The binder covers a mixed surface on an ADP-ribosyltransferase from Bacillus cereus. On one side, short strands and their adjoining loops offer backbone groups and small polar side chains. On the other, a helix and nearby loops carry several acidic residues and a pair of lysines. The binder is a 72-residue miniprotein that meets this surface with two helices.

Target sequence: MIVYERQQVLIGRHARTENLRKSQERGREEEIKGRKALGEHLDRQLEDNNAGEVVTYTSSEGHLTRPDSIGRNDKVEIDLVHDHKHKMGEKEQTIHNDRQMRAEREMLEDKNGSHIVTISSDKPDLNGIPLHPRPSGPLAKESDIFYTDPNSGKLTRKWENNTRLPGGGR

Starting binder sequence: MTEEQKEAKEMQKIILPILRSLRRKRFATRRIGEASGSDLIKEQAHTIILEIIKVEQKLNNSMAFHQDIIDQ

The predicted pose of the binder on its target:
């Protein structure tokens, strides 16, 4: 472990590390709520893949992923892969159908399995402009998207893809 | 890039095609089991799939191990 040559840099790194730690803590807090709310909605027990012995997966595209939650069927095959996306920022963001999302769907060992994304945001809509993230059209087509409320910890709605998002095409 | 990082990348190049092949064989085994009218064949297909998954898990752990080295 390297300790001594870092003293002046450590003051700056400590501030940055502390901000990152707080953001990771908020994300983990909402992930836990999202897993619980999703499990209650589905009447299923979901594995916390950020605790204990974790499951990683390397996709056929070579992308390494570790989803937040896993569900297994009676044959112990993965039939549910879940990731939670929490945002603290003040502008709308799009969650795309990227390599991570494709890799998570590839993890499904059951053909009838589900890839699910839960979403939360610390910022309410401002003047009618939504500030929480939205799925792109391609993501919402391939995955189930739900929202949770940071205050109640409950599912508030399911995304119904009746309108393409701005910039959607991925 | 250190020599160790280069070696980790080489290991990943060996492992990735193996994972791709195991995935294909797992799916082929599942198709046979699902199409079969024999409970014995279905049970054997499930057993084989579980063993393939165990090997995939070990290789995915190795991919992650080598990725940590690369990311140093």

All structures and binding effects described here are computed, and none is measured.

At the start, the binder's first helix lays Leu16 against target Gly62 and Arg20 against target Ser60, while Arg23 and Arg30 form salt bridges with target Glu106 and Glu77. On the second helix, Asn60 hydrogen-bonds to target Thr56 and Thr58. Every mutation is in the binder, and each trial is compared with the current lead, initially the starting design.

Trial 1 puts glutamine in place of His46 and serine in place of Asn60, and predicted binding is essentially unchanged. On the second helix, Gln46 rests against target Lys75 as histidine did. The shorter Ser60 still hydrogen-bonds to target Thr56 and Thr58 and adds a bond to the backbone of Tyr57. Binder Arg23 and Arg26 gain salt bridges, but Arg30 and Ile53 lose touch with target Glu109, so gains and losses may cancel. The starting design remains the lead.

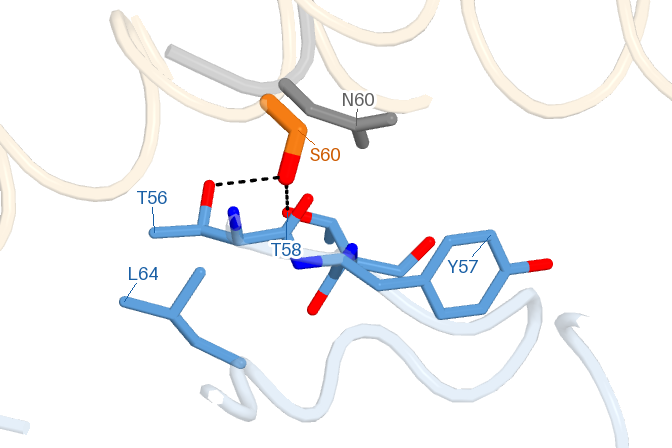
Serine (new, orange) in place of Asn60 (old, gray), with target Thr56, Tyr57, Thr58 and Leu64 in blue. Each close-up shows one of several predicted models, with close polar atoms joined by dashes; the description keeps to bonds found in a majority of the models.

Trial 2 tests serine in place of Asn60 alone, and computed binding goes down. The binder has no reliable placement, so its contacts cannot be read. Since the same serine is tolerated alongside Gln46, its effect appears to depend on the rest of the binder. It is not kept.

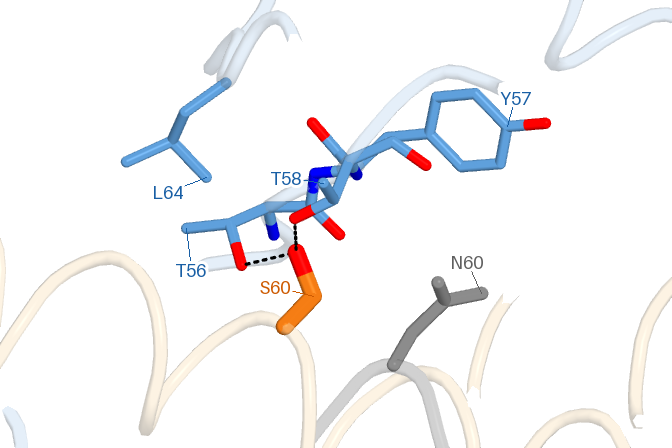
Serine in place of Asn60, near target Thr56, Tyr57 and Thr58.

With lysine in place of Phe27 and alanine in place of Ile53, trial 3 is predicted to bind better. Phe27, on the first helix, had no stable partner, whereas Lys27 forms a salt bridge with target Glu109 and lies against Asp110. Ala53, on the second helix, gives up isoleucine's contact with that glutamate. Binder Arg23 and Arg26 also pair with target Glu109 and Asp110, respectively. A cation plausibly suits this acidic patch better than a hydrocarbon does, though neither mutation is tested alone. Both enter the current lead.

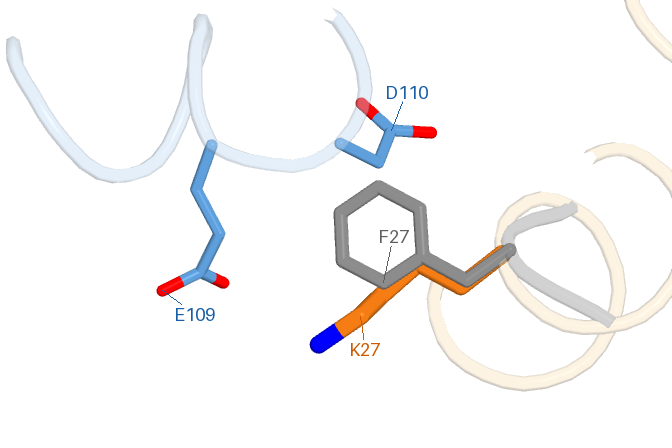
Lysine in place of Phe27, beside target Glu109 and Asp110.

Trial 4 introduces arginine in place of Leu16 and isoleucine in place of Leu19, and predicted binding is sharply reduced. In the lead, these first-helix leucines cover target Gly62 and graze Thr58. The variant finds no dependable position. A glycine offers a flat spot that may suit leucine better than a long, charged arginine, but the branched isoleucine could also be responsible. Both are dropped.

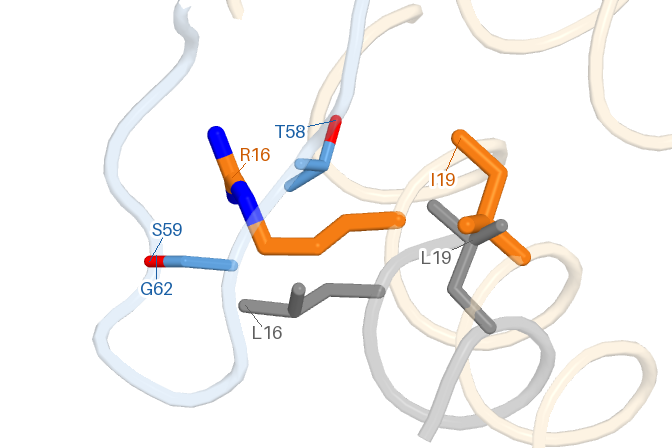
Arginine in place of Leu16 and isoleucine in place of Leu19, near target Thr58, Ser59 and Gly62.

In trial 5, leucine in place of Arg20 and arginine in place of Lys27 make the modelled interface deteriorate badly. Leu20 still touches target Ser60, but its side chain cannot donate arginine's hydrogen bond to the backbone there. Arg27 keeps the salt bridge to target Glu109 while losing contact with Asp110. The binder shifts, and its Arg23 and Arg26 each lose a salt bridge. Perhaps the bond from Arg20 helps position the helix. The lead stands.

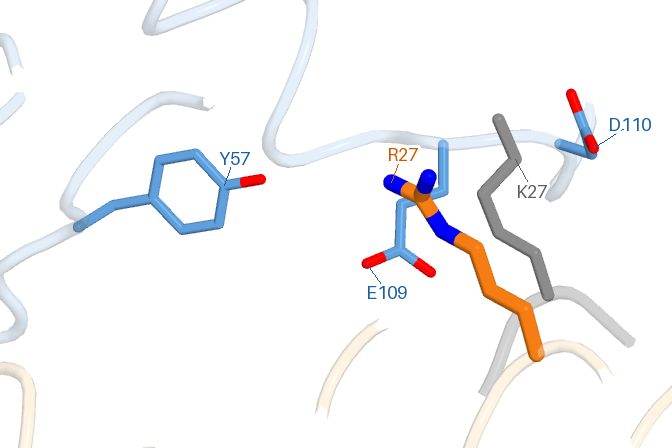
Arginine in place of Lys27, with target Tyr57, Glu109 and Asp110.

Phenylalanine in place of Asn60 and leucine in place of Met63, in trial 6, are together predicted to be very harmful. Asn60 had bonded to target Thr56 and Thr58, with Met63 resting on target Thr58 and Leu64. No convincing arrangement emerges for the variant. A bulky ring without hydrogen-bonding groups seems ill suited to this polar spot, although the leucine may contribute. Neither is retained.

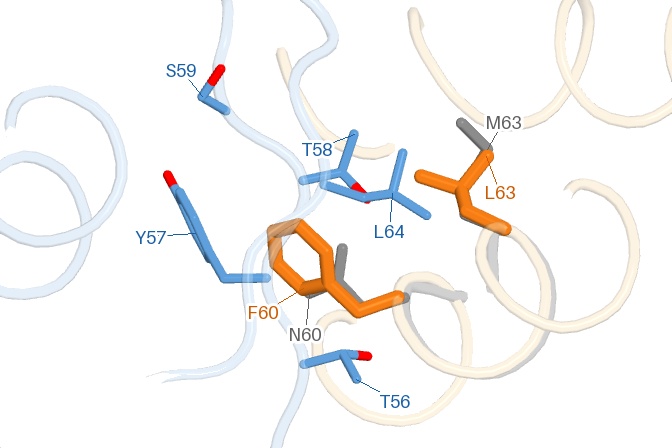
Phenylalanine in place of Asn60 and leucine in place of Met63, overlaid on the lead's pose near target Thr56, Thr58 and Leu64.

Trial 7 combines lysine in place of Arg30 with leucine in place of Ala64, and it is predicted to bind far worse. In the lead, Arg30 bridges target Glu77 and Asp110 and bonds to the Asp110 backbone, while Ala64 only brushes target Thr56 and Leu64. The variant's position is uncertain. Lysine keeps the charge but lacks the broad guanidinium group that serves several partners at once, and the larger leucine might crowd the second helix. The pair is discarded.

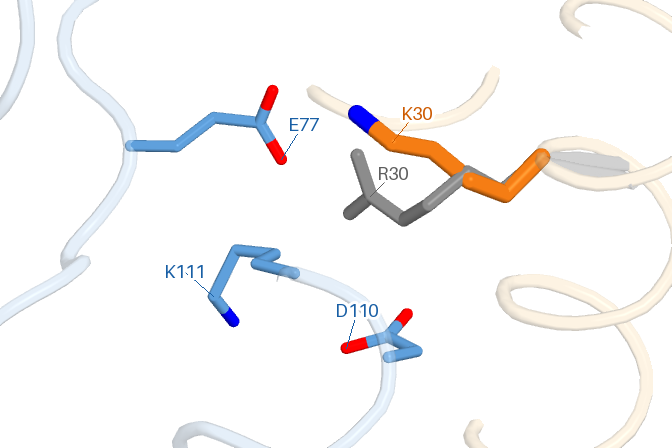
Lysine in place of Arg30, overlaid on the lead's pose near target Glu77, Asp110 and Lys111.

Aspartate in place of Arg30 is the only mutation in trial 8, and computed binding falls steeply. Again the binder cannot be placed with confidence. A short, negative side chain would forfeit both salt bridges and probably repel target Glu77 and Asp110. Arg30 stays.

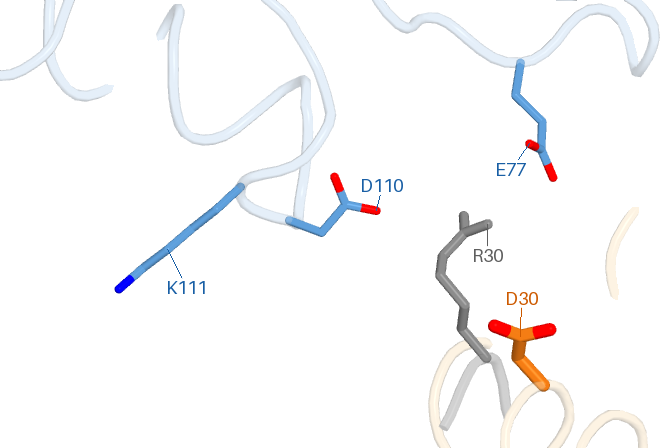
Aspartate in place of Arg30, with target Glu77, Asp110 and Lys111.

Trial 9 pairs leucine in place of His46 with serine in place of Asn60, and the modelled interface improves. Leu46 lies against target Lys75 and Glu77 as histidine did, perhaps fitting their hydrocarbon stems better. Ser60 bonds to target Thr56 and Thr58 and to the backbone of Tyr57 and Thr58. Binder Leu19, Gln57 and Asn61 gain contacts with target Thr58, Val55 and Val54, respectively, although a few contacts elsewhere lapse. Serine alone was unfavorable in the starting design, so the gain cannot be assigned to it. Both mutations join the current lead.

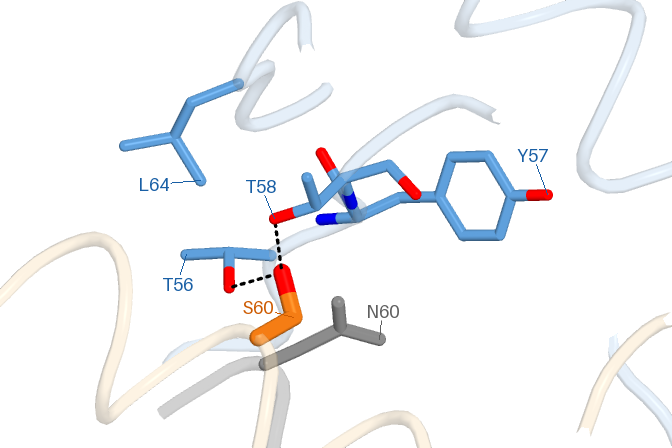
Serine in place of Asn60, among target Thr56, Tyr57, Thr58 and Leu64.

For trial 10, with lysine in place of Arg23 and tyrosine in place of Lys27, predicted binding is greatly reduced. Arg23 had paired with both target Glu106 and Glu109, but Lys23 reaches only Glu106. Tyr27 leans on Glu109 without a charge to offer. That glutamate thus loses both of these ionic partners, a likely reason for the decline. The lead is unchanged.

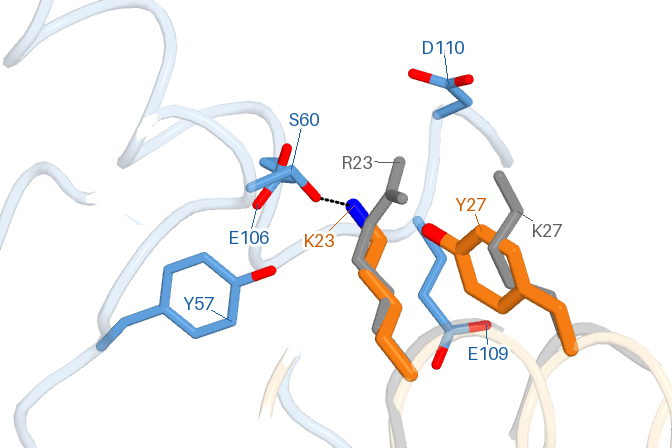
Lysine in place of Arg23 and tyrosine in place of Lys27, near target Glu106, Glu109 and Asp110.

Alanine in place of Pro17, in trial 11, is predicted to be harmful. Neither residue has a lasting contact with the target, yet binder Ser60 and Asn61 lose hydrogen bonds to target Thr56 and Val54. Local contacts do not explain this. Proline may bend the first helix in a way that positions the second, and it is kept.

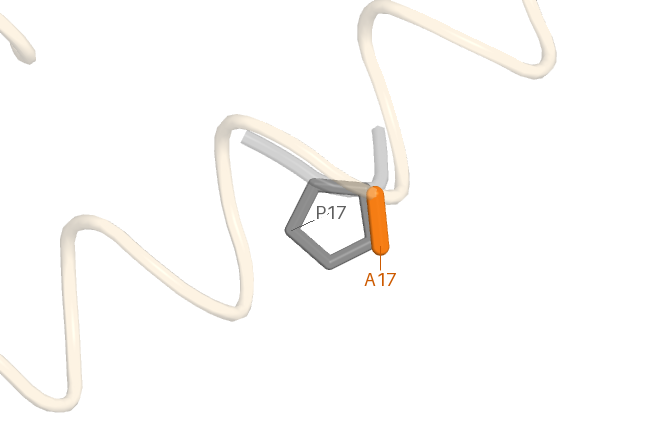
Alanine in place of Pro17, with no target residue close enough to be drawn.

Trial 12 brings lysine in place of Arg30 and valine in place of Asn61, and computed binding drops a long way. The variant has no trustworthy placement. Valine cannot reproduce the side-chain hydrogen bonds of Asn61 around target Val54 and Thr56, and lysine may again be unable to span target Glu77 and Asp110. The two effects cannot be separated, and neither mutation is adopted.

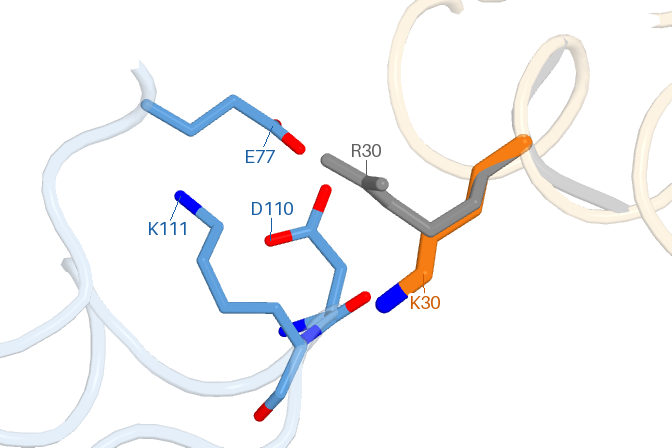
Lysine in place of Arg30, overlaid on the lead's pose beside target Glu77, Asp110 and Lys111.

With tyrosine in place of Arg26, trial 13 is predicted to bind much worse. Arg26, on the first helix, had formed a salt bridge with target Asp110, despite sitting near the positive Lys111. Tyr26 instead hydrogen-bonds to target Glu77, while binder Arg23 and Arg30 lose their bridges to Glu106 and Asp110. A neutral bond seems a poor exchange for this charged network, and the tyrosine is set aside.

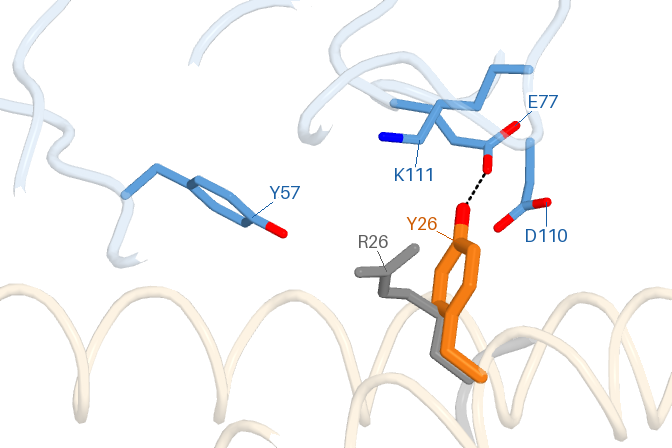
Tyrosine in place of Arg26, with target Tyr57, Glu77, Asp110 and Lys111.

In trial 14, threonine in place of Arg26 makes the modelled interface deteriorate severely. No clear binding position is found. A large and a small neutral residue both fare poorly here, which suggests that a long, positive side chain is needed to reach target Asp110. The lead keeps Arg26.

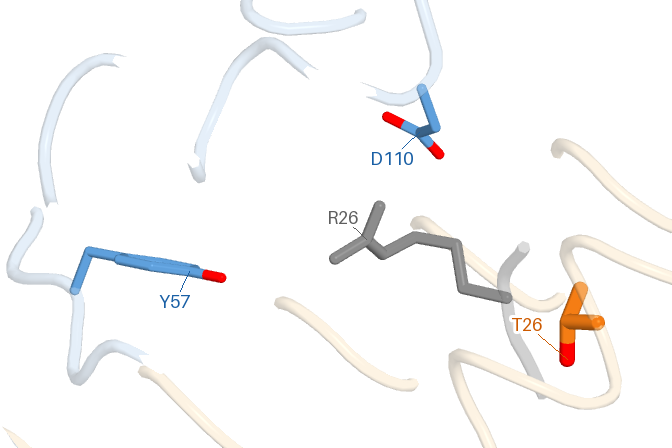
Threonine in place of Arg26, overlaid on the lead's pose near target Tyr57 and Asp110.

Trial 15 uses alanine in place of Leu16 and glutamate in place of Arg20, and predicted binding is strongly reduced. The variant's placement is unresolved. Alanine would cover less of target Gly62, and glutamate cannot donate a hydrogen bond to the backbone of target Ser60. Either loss could loosen this end of the helix, and both mutations are left behind.

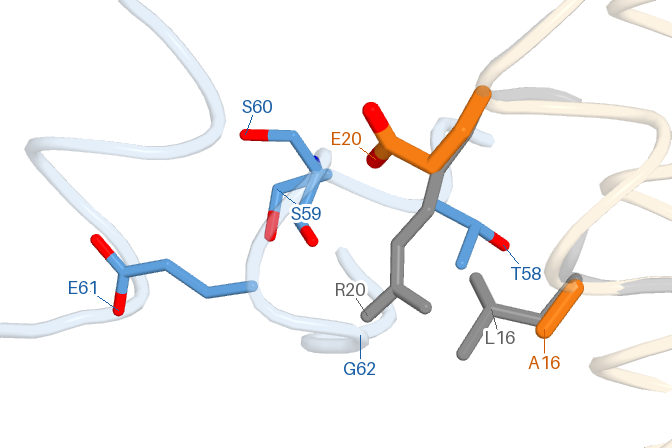
Alanine in place of Leu16 and glutamate in place of Arg20, overlaid on the lead's pose near target Ser60, Glu61 and Gly62.

Asparagine in place of Gln57, in trial 16, is predicted to be helpful. This second-helix residue still rests on target Val55, and its amide, one carbon closer to the helix, now bonds to the backbone of target Thr56. Binder Lys27 and Leu50 settle against target Glu109 and Glu77, while Ser60 and Asn61 each give up a hydrogen bond. The shorter reach appears to match the loop better. This design becomes the current lead.

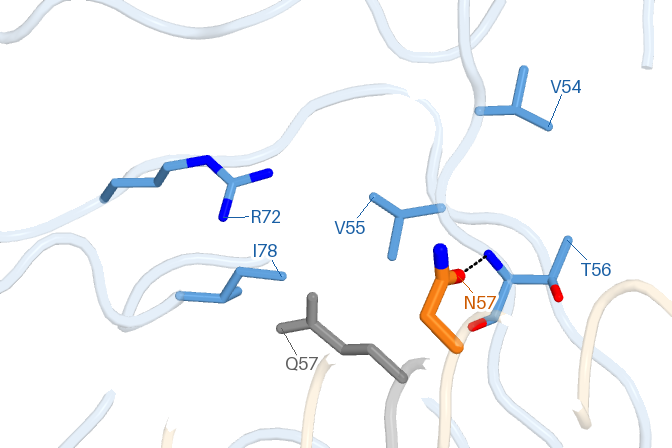
Asparagine in place of Gln57, beside target Val54, Val55 and Thr56.

Trial 17 has glutamine in place of Leu19 and asparagine in place of Arg30, and computed binding goes down markedly. Leu19 had rested on target Thr58, whereas Gln19 only skims Thr56. Asn30 touches target Lys75 and hydrogen-bonds to Glu77, but both of arginine's salt bridges are gone. The binder slides, pulling Leu16 off target Gly62 and Arg20 off the backbone of target Ser60. Either mutation might cause the slip, and neither is kept.

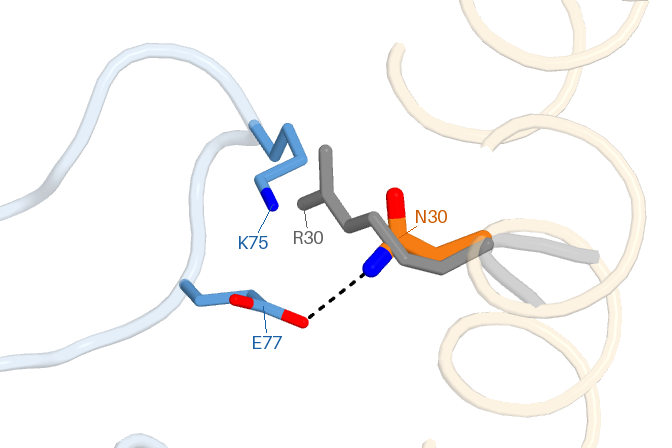
Asparagine in place of Arg30, with the previous binder overlaid on the new pose near target Lys75 and Glu77.

The best design overall is the one from trial 16, carrying Lys27, Leu46, Ala53, Asn57 and Ser60. It is predicted to bind far better than the starting design, and its interface is modelled with confidence.

Final binder sequence: MTEEQKEAKEMQKIILPILRSLRRKRKATRRIGEASGSDLIKEQALTIILEIAKVENKLSNSMAFHQDIIDQ

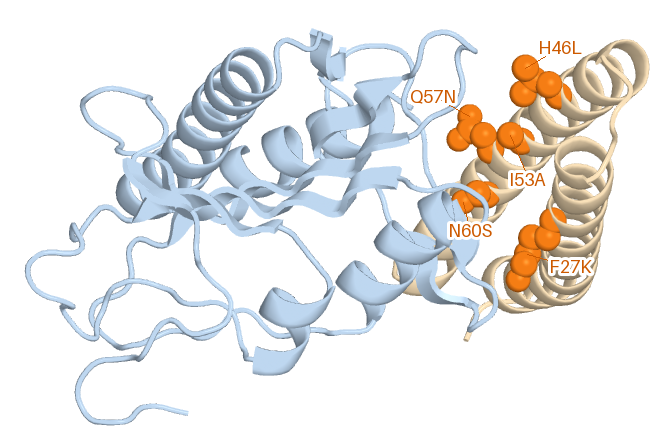
The whole final complex, with the target in pale blue, the binder in pale orange and side chains that differ from the start as orange spheres.

For this target, the predictions favor a first helix with long, positive side chains facing target Glu77, Glu106, Glu109 and Asp110: arginine at binder positions 23, 26 and 30, and lysine at 27. Single mutations support this most directly at 26 and 30. The same helix does best with leucines at 16 and 19 over target Gly62 and Thr58, Arg20 bonding to the backbone of target Ser60, and Pro17 left intact.

On the second helix, they favor compact hydrogen-bonding residues, Asn57, Ser60 and Asn61, along target Val55 to Thr58. Serine at 60 appears to depend on its context, which here includes Leu46 against target Lys75 and Glu77. The predictions argue against neutral or acidic replacements for the cations facing the acidic patch. More tentatively, since the evidence comes from paired mutations, they also argue against treating lysine and arginine as interchangeable, and against hydrophobic residues at binder positions 60 and 61.